The target is a pyrophosphatase from Alphaproteobacteria, an enzyme of the kind that hydrolyzes pyrophosphate bonds; the sequence shown may be only one of its domains.

Target sequence: MHNLDLLAQKFDKASDKYCEDYNIKRDNDWVLMKLQEEVGELFQAWLMHTGRARDKGQSPEQLKEMMANEITDVFGMIMTFASTQGVDLNKYIEKKWKFNVEEN

The site is mostly helical. Its helices present Y18, D29, W30, L32, M33, K34, Q36, E37, V39, G40, E41, F43, Q44 and L47, and its loops add K25, D27, R52, A53, R54 and K56. A binder here therefore meets greasy patches (W30, L32, M33, F43), acids (D27, D29, E37, E41) and a basic loop stretch (R52, R54, K56).

The binder is a 93-residue minibinder. Two of its helices, helix 1 and helix 4, make most of the contacts, helped by a loop around F69 and D70.

Starting binder sequence: SERARLLAQLFALNFTLQIALVILMAESENEEEFFDSLYKALQSAVKKYGFSQESADKIYNDSRENVDFDQGSGEFGEIITHHIMELKRELLE

In silico complex, binder last:
């Protein structure tokens, strides 16, 4: 059992449901282009959070919520892609980042 | 191959426009300034990447007709992705 792999599968299913609901023909190119879009939105949220963008009257709490939403969207799209490619994230995290996801 | 190059160009184009949107949303003082700058960014994409003038016009018109500049910032990005995927289908199907 690998909690990261199960989580990626859940994001994959959610993305598939989203595409069904909006009549989008999902393919892996769309998944990657959607990831590009969400990264852009994260940058926008970051500029607003740090006071570097036009002030639209959002409270600090609203700006924090916006950034959390975009972080989640970027994470969801990369996890979706990992699922579509069958990437064993636990293995590659240990290989590349040198820690075991399931150990404290 | 020519198909791989076209696909790579569409990925580069989508990323370029999504990042341009970040700057436009951050710097534009009002709706008029935003859309003028968006138009210029789209025309630059046509010239620099050989992006379809028809697709650029669709992105501009859909954005202007359907997105509230003050409320709908995420919808601009969705329109870009949508029309680039439509162009992908035209070129690679």
């Amino acid at each position: 059992m690998h909690n990261l792999d199960l989580l990626a599968q859940k994001f994959d299913k959610a993305s598939d449901k989203y595409c069904e609901d909006y009549n989008i023909k999902r393919d892996n190119d769309w998944v990657l282009m959607k990831l590009q879009e969400e990264v852009g939105e994260l940058f926008q949220a970051w500029l607003m959070h740090t006071g570097r963008a036009r002030d639209k009257g959002q409270s600090p709490e609203q700006l924090k919520e916006m950034m959390a939403n975009e972080i989640t969207d970027v994470f969801g799209m990369i996890m979706t892609f990992a699922s579509t490619q069958g990437v064993d994230l636990n293995k590659y995290i240990e290989k590349k980042w040198k820690f075991n996801v399931e150990e404290n | 191959s020519e198909r791989a190059r076209l696909l790579a160009q569409l990925f580069a184009l989508n990323f370029t426009l999504q990042i341009a949107l970040v700057i436009l949303m951050a710097e534009s003082e009002n709706e008029e300034e935003f859309f003028d700058s968006l138009y210029k960014a789209l025309q630059s994409a046509v010239k620099k990447y050989g992006f379809s003038q028809e697709s650029a016009d669709k992105i501009y018109n859909d954005s202007r007709e359907n997105v509230d500049f003050d409320q709908g910032s995420g919808e601009f990005g969705e329109i870009i992705t949508h029309h680039i995927m439509e162009l992908k289908r035209e070129l690679l199907e």

Every structure and every outcome below is computed, not measured, so all statements about binding are predictions. Each mutant is made from the best design so far and compared with it.

Is binding predicted to stay unchanged with the mutation L7F? L7 sits on helix 1 of the binder, where its greasy side chain packs against the target's D29.

Result: No, binding is predicted to go down. F7 has no steady contact with the target, so the touch on D29 is gone. The likely reason is size: the bulkier aromatic ring seems to suit this spot less well than leucine. The starting design remains the best design so far.

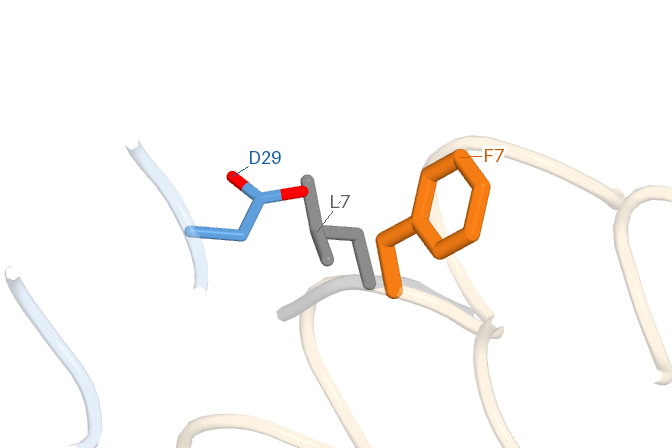
Close-up of L7F, with the old side chain in gray, the new one in orange and the target's D29 in blue. The close-ups each come from a single predicted structure, whose polar contacts are dashed; the description keeps to bonds found in a majority of the models.

Does E78Q undermine what the best design so far is predicted to do well against the target? E78 lies on helix 4 of the binder. Its backbone hydrogen-bonds to the target's E37, while its acidic side chain sits near that residue's like charge.

Result: No, the mutant is predicted to keep pace. Q78 keeps the backbone hydrogen bond and now packs on E37 as well. Glutamine is neutral, so the clash of like charges is relieved, but that relief appears to be worth little here. The mutation is not carried forward.

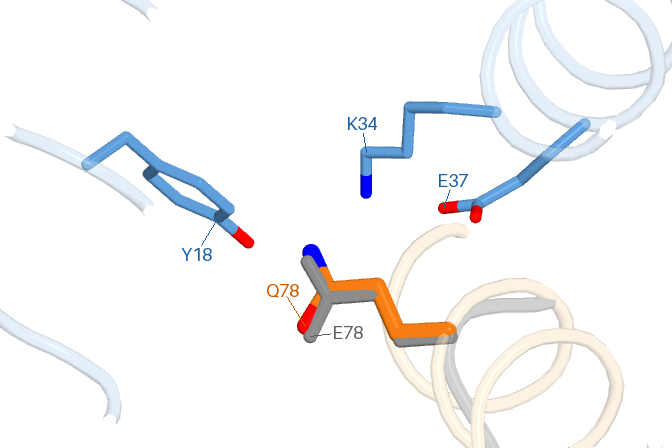
Close-up of E78Q, with the target's Y18, K34 and E37 drawn.

Would V22L be considered an affinity-maturing change by prediction? V22, on helix 1 of the binder, packs on the target's G40, F43 and Q44.

Result: No, it is predicted to erode affinity. L22 still packs on F43 and Q44 but loses G40. Both side chains are greasy, so size is the main difference, and the longer leucine probably fits less snugly beside the target's small glycine. V22 stays.

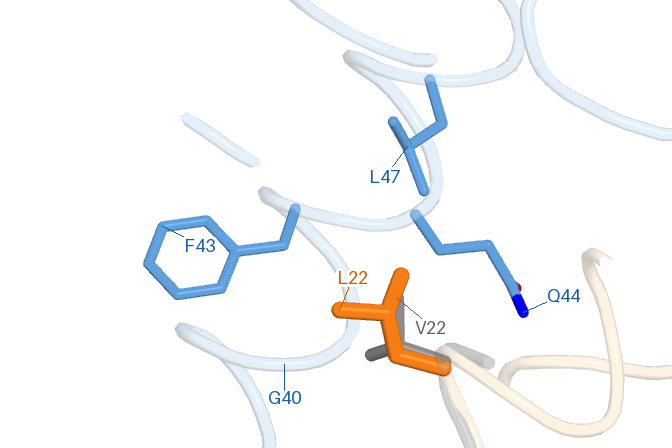
Close-up of V22L, with the target's G40, F43, Q44 and L47 drawn.

Does F11V bring about stronger predicted binding than that of the best design so far? F11 is on helix 1 of the binder. Its ring packs on the target's D29, L32 and M33, and its backbone hydrogen-bonds to Q36.

Result: No, binding is predicted to weaken. V11 keeps the backbone hydrogen bond to Q36, but all three packing contacts disappear. Elsewhere, the binder's I19 no longer packs on the target's F43. Valine is probably too small to fill the space the aromatic ring occupied. F11 stays.

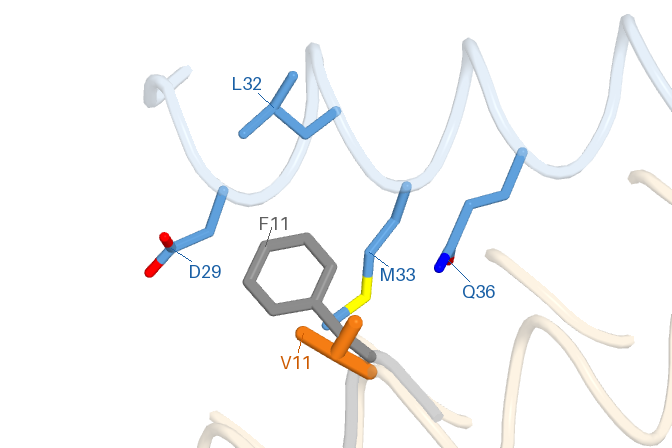
Close-up of F11V, with the target's D29, L32, M33 and Q36 drawn.

Assume A26R were introduced. Is binding to the target predicted to drop? A26 is on helix 1 of the binder, packed on the target's A53, and its backbone shares a hydrogen bond with the backbone of R54.

Result: No, it is predicted to stay level. R26 gives up both of those contacts, and its side chain instead hydrogen-bonds to the backbone of the target's R52. The new polar contact may roughly pay for what is lost, though a positive charge has little to gain beside two arginines. The mutation is not carried forward.

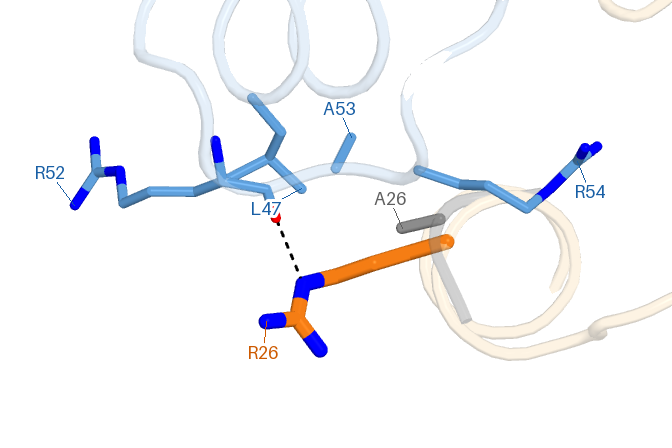
Close-up of A26R, with the target's L47, R52, A53 and R54 drawn.

Is binding predicted to stay unchanged with the mutation L10F? L10, on helix 1 of the binder, comes only marginally into contact with the target's M33.

Result: No, binding is predicted to go down. F10 meets M33 just as lightly. Other parts of the binder even gain contacts: R89 packs on the target's K25 and forms a salt bridge with D27, and E93 forms a salt bridge with K25. The contacts therefore do not explain the decline; the larger ring may simply be a poor fit for the space leucine fills. L10 stays.

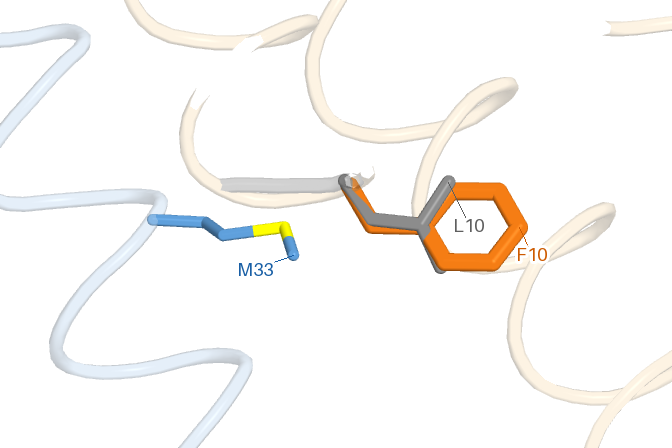
Close-up of L10F, with the target's M33 drawn.

Does N14W undermine what the best design so far is predicted to do well against the target? N14 sits on helix 1 of the binder. Its side chain hydrogen-bonds to the backbone of the target's M33 and to Q36, and it also packs on M33.

Result: Yes, it is predicted to undermine it, and by a wide margin. The model finds no settled position for W14, so none of asparagine's contacts can be counted on. A large, mostly greasy side chain is probably a bad replacement for a small polar one in this spot. N14 stays.

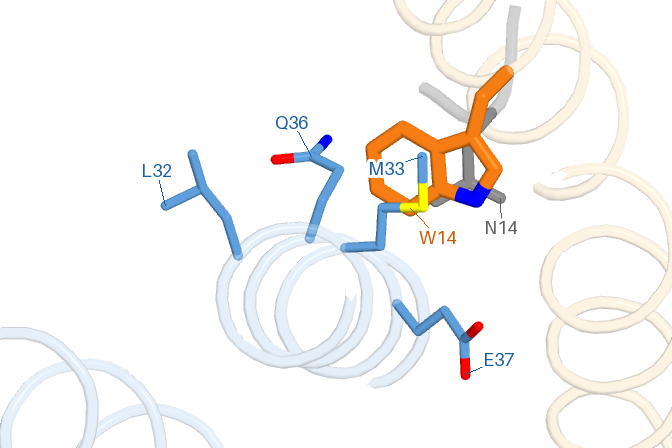
Close-up of N14W, with the target's L32, M33, Q36 and E37 drawn.

Would L10G be considered an affinity-maturing change by prediction? This returns to L10 on helix 1 of the binder, with its faint contact to the target's M33.

Result: No, it is predicted to erode affinity severely. G10 has the same faint contact with M33. The binder's R89 again reaches the target's K25 and D27, but the salt bridge between the binder's D70 and the target's R54 is lost. Glycine removes the whole greasy side chain, and the large drop suggests that leucine's bulk matters even though it hardly meets the target. L10 stays.

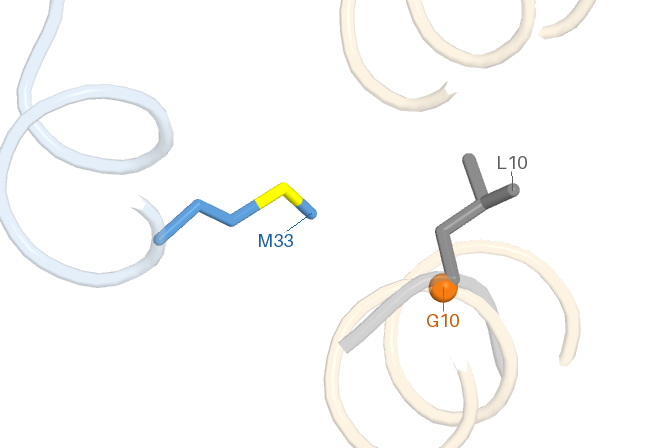
Close-up of L10G, with the target's M33 drawn.

Does F69W bring about stronger predicted binding than that of the best design so far? F69 is in the binder's loop just ahead of helix 4, where its ring packs on the target's R54.

Result: Yes, stronger binding is predicted. W69 packs on the same R54, so the list of contacts does not change. A plausible reason is that tryptophan's larger aromatic surface covers the arginine side chain better. The mutation is carried forward, and the mutant with W69 becomes the best design so far.

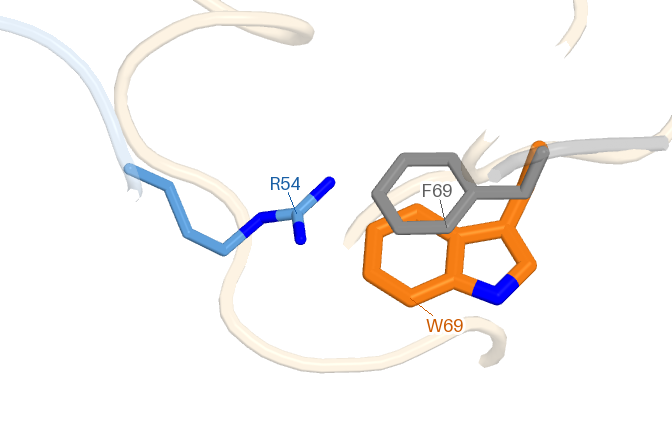
Close-up of F69W, with the target's R54 drawn.

Assume A26T were introduced. Is binding to the target predicted to drop? In the best design so far, A26 on helix 1 of the binder still packs on the target's A53 and shares a backbone hydrogen bond with R54.

Result: No, it is predicted to stay level. T26 keeps both contacts and adds packing on the target's L47. Nearby, the backbone of the binder's M25 hydrogen-bonds to the target's K56, and the binder's D70 packs on K56. Threonine is only slightly larger than alanine, which may be why it is tolerated, but the extra contacts bring no predicted gain. A26 stays.

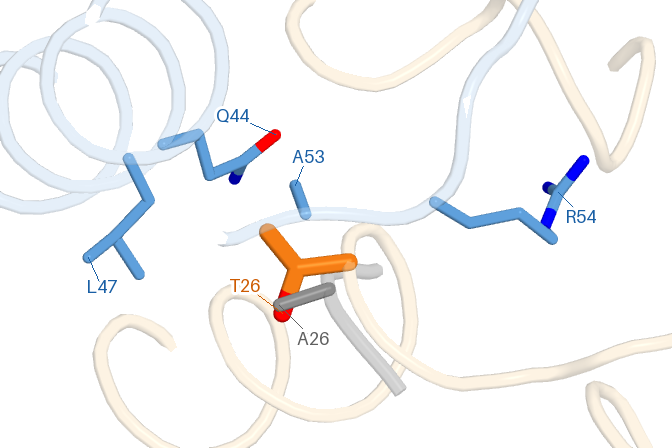
Close-up of A26T, with the target's Q44, L47, A53 and R54 drawn.

Is binding predicted to stay unchanged with the mutation L7F, now that W69 is present? L7 still packs on the target's D29 from helix 1 of the binder.

Result: No, binding is predicted to go down, as it did in the earlier background. This time F7 does pack on D29, so a lost contact cannot be the whole explanation. What the two mutants share is the larger aromatic ring, which seems less suitable than leucine. L7 stays.

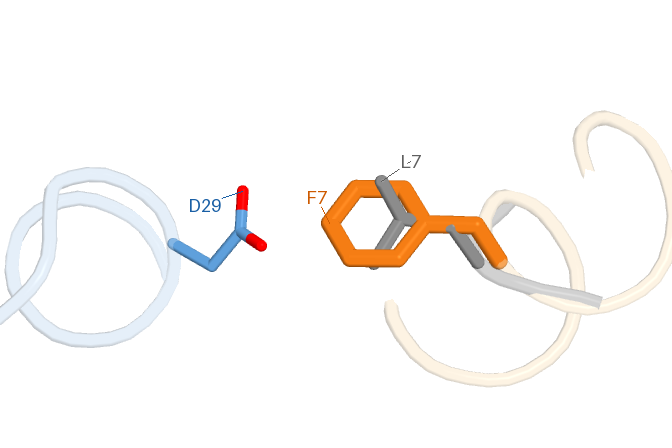
Close-up of L7F in the later background, with the target's D29 drawn.

Does G77Y undermine what the best design so far is predicted to do well against the target? G77 is on helix 4 of the binder and has only a slight contact with the target's E37.

Result: Yes, it is predicted to undermine it. Y77 packs on the target's E37, G40, E41 and Q44 and hydrogen-bonds to Q44, an impressive set of new contacts. Next door, however, the binder's E78 trades its backbone hydrogen bond to E37 for packing. Going from no side chain to a bulky ring probably disturbs an interface that was already close-fitting. G77 stays.

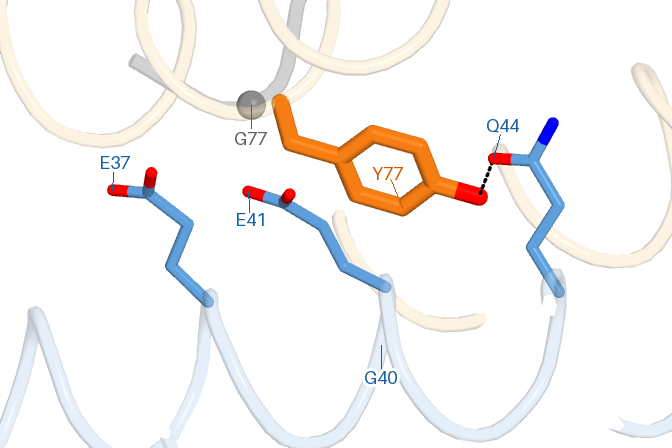
Close-up of G77Y, with the target's E37, G40, E41 and Q44 drawn.

Would G74S be considered an affinity-maturing change by prediction? G74 is also on helix 4 of the binder, one turn before G77, and lies only at the fringe of the target's E37 and E41.

Result: Yes, it is predicted to mature affinity. S74 remains at the fringe of the same two residues, and no other contact changes, so the contacts do not explain the gain. All that can be said is that a small polar side chain is accepted here beside two acids. The mutation is carried forward, and the best design so far now holds both W69 and S74.

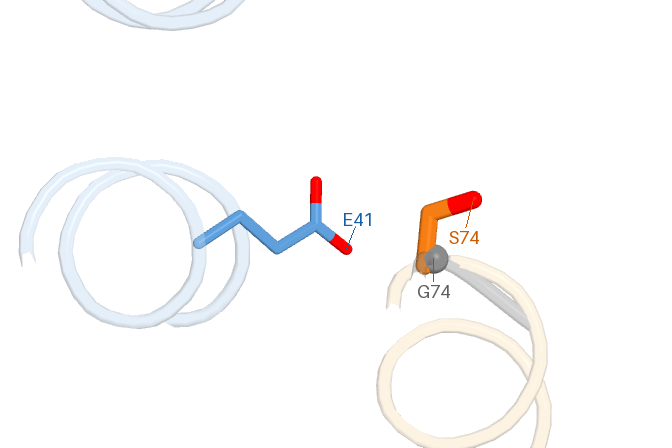
Close-up of G74S, with the target's E41 drawn.

Does L10I bring about stronger predicted binding than that of the best design so far? L10, on helix 1 of the binder, still has only its faint contact with the target's M33.

Result: No, binding is predicted to weaken. I10 actually packs on M33, a firmer contact than leucine makes. Isoleucine is as greasy as leucine and of similar size, so the difference probably lies in its shape, and the added contact does not make up for it. L10 stays.

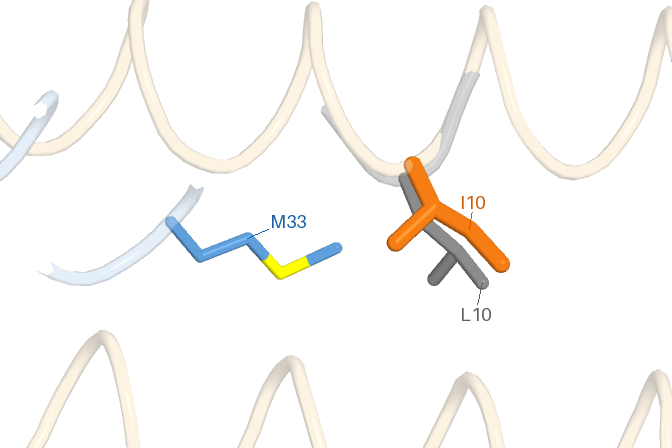
Close-up of L10I, with the target's M33 drawn.

Assume M25E were introduced. Is binding to the target predicted to drop? M25 is on helix 1 of the binder and packs on the target's Q44.

Result: Yes, it is predicted to drop. E25 still packs on Q44 and gains a salt bridge with the target's K56, but the binder's D70 loses its salt bridge with R54. One charge pair appears to replace another, while methionine's greasy character is given up. M25 stays.

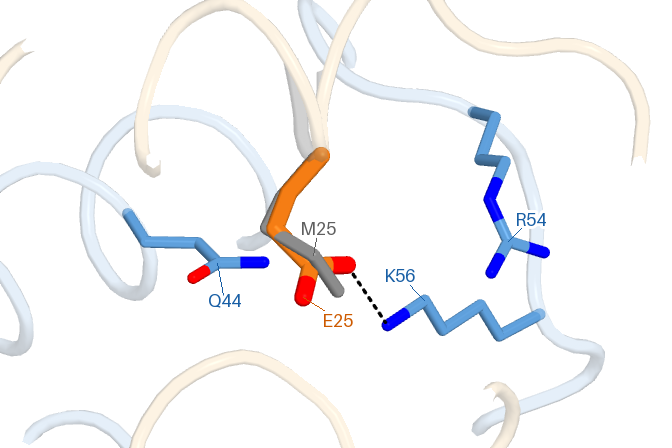
Close-up of M25E, with the target's Q44, R54 and K56 drawn.

Is binding predicted to stay unchanged with the mutation N14H? In the best design so far, the side chain of N14 on helix 1 of the binder hydrogen-bonds to the backbone of the target's M33 and to Q36.

Result: Yes, it is predicted to stay unchanged. H14 keeps the hydrogen bond to Q36 and packs on M33, Q36 and E37, but loses the one to the backbone of M33. On helix 4 of the binder, E78 loses its backbone hydrogen bond to E37, and T81 no longer packs on M33. Histidine is polar like asparagine, which may be why it can stand in, with gains and losses about even. N14 stays.

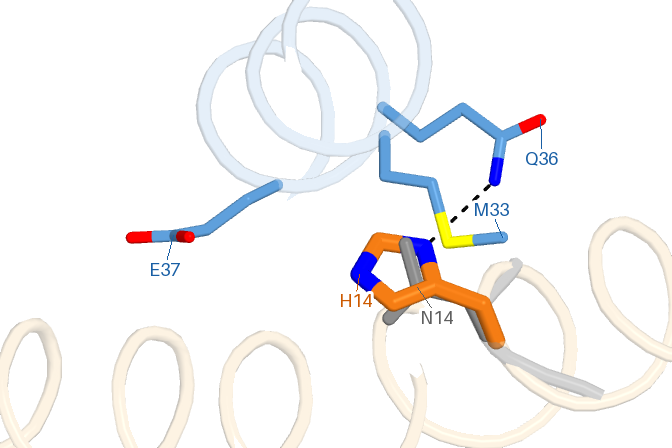
Close-up of N14H, with the target's M33, Q36 and E37 drawn.

Does K88Y undermine what the best design so far is predicted to do well against the target? K88, on helix 4 of the binder, forms salt bridges with the target's D27 and D29 and packs on D29.

Result: Yes, it is predicted to undermine it badly. Y88 hydrogen-bonds to D29 and packs on D29 and M33, and the binder's R89 picks up K25 and D27. Yet the binder's L7 lets go of D29, and both of K88's salt bridges are gone. Tyrosine is neutral, so it cannot offer these two acids the positive charge that lysine does. K88 stays.

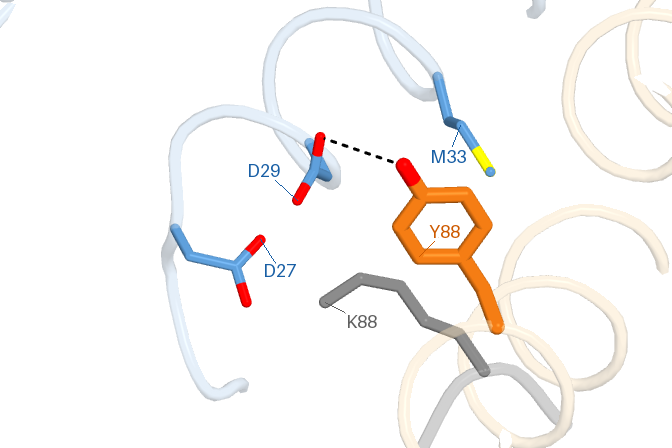
Close-up of K88Y, with the target's D27, D29 and M33 drawn.

The overall best is therefore the starting design with F69W/G74S, and it is predicted to bind better than the start.

Final binder sequence: SERARLLAQLFALNFTLQIALVILMAESENEEEFFDSLYKALQSAVKKYGFSQESADKIYNDSRENVDWDQGSSEFGEIITHHIMELKRELLE

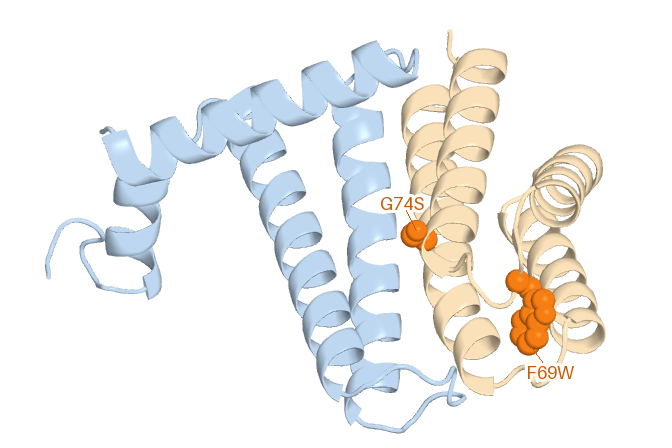
The whole final complex, with the target in pale blue, the binder in pale orange and the side chains that differ from the start as orange spheres.

What does this target want from a binder? On helix 1, the predictions favor a greasy side chain of the right size at each packing position: leucine at 7 against D29, phenylalanine at 11 across D29, L32 and M33, and valine at 22 beside G40, F43 and Q44. Position 14 favors a polar side chain that can hydrogen-bond to Q36; asparagine and histidine come out level, while tryptophan is far worse. Position 10 favors leucine although it hardly meets the target, since phenylalanine, isoleucine and especially glycine all fall short. Position 26 is forgiving, with alanine, threonine and arginine predicted to be equivalent.

On helix 4, position 88 favors a positive charge facing D27 and D29, judging by the one replacement tried. Position 78 accepts glutamate or glutamine. In the loop, a broad aromatic at 69 is favored against R54, with tryptophan ahead of phenylalanine. Serine is favored over glycine at 74, for reasons the contacts leave open.

The predictions advise against putting bulk at 77, trading methionine for an acid at 25, or shrinking the ring at 11. They also carry a broader caution: G77Y, L10I and M25E all gain contacts with the target and are still predicted to bind less well. A new contact is worth having only if the fit around it survives.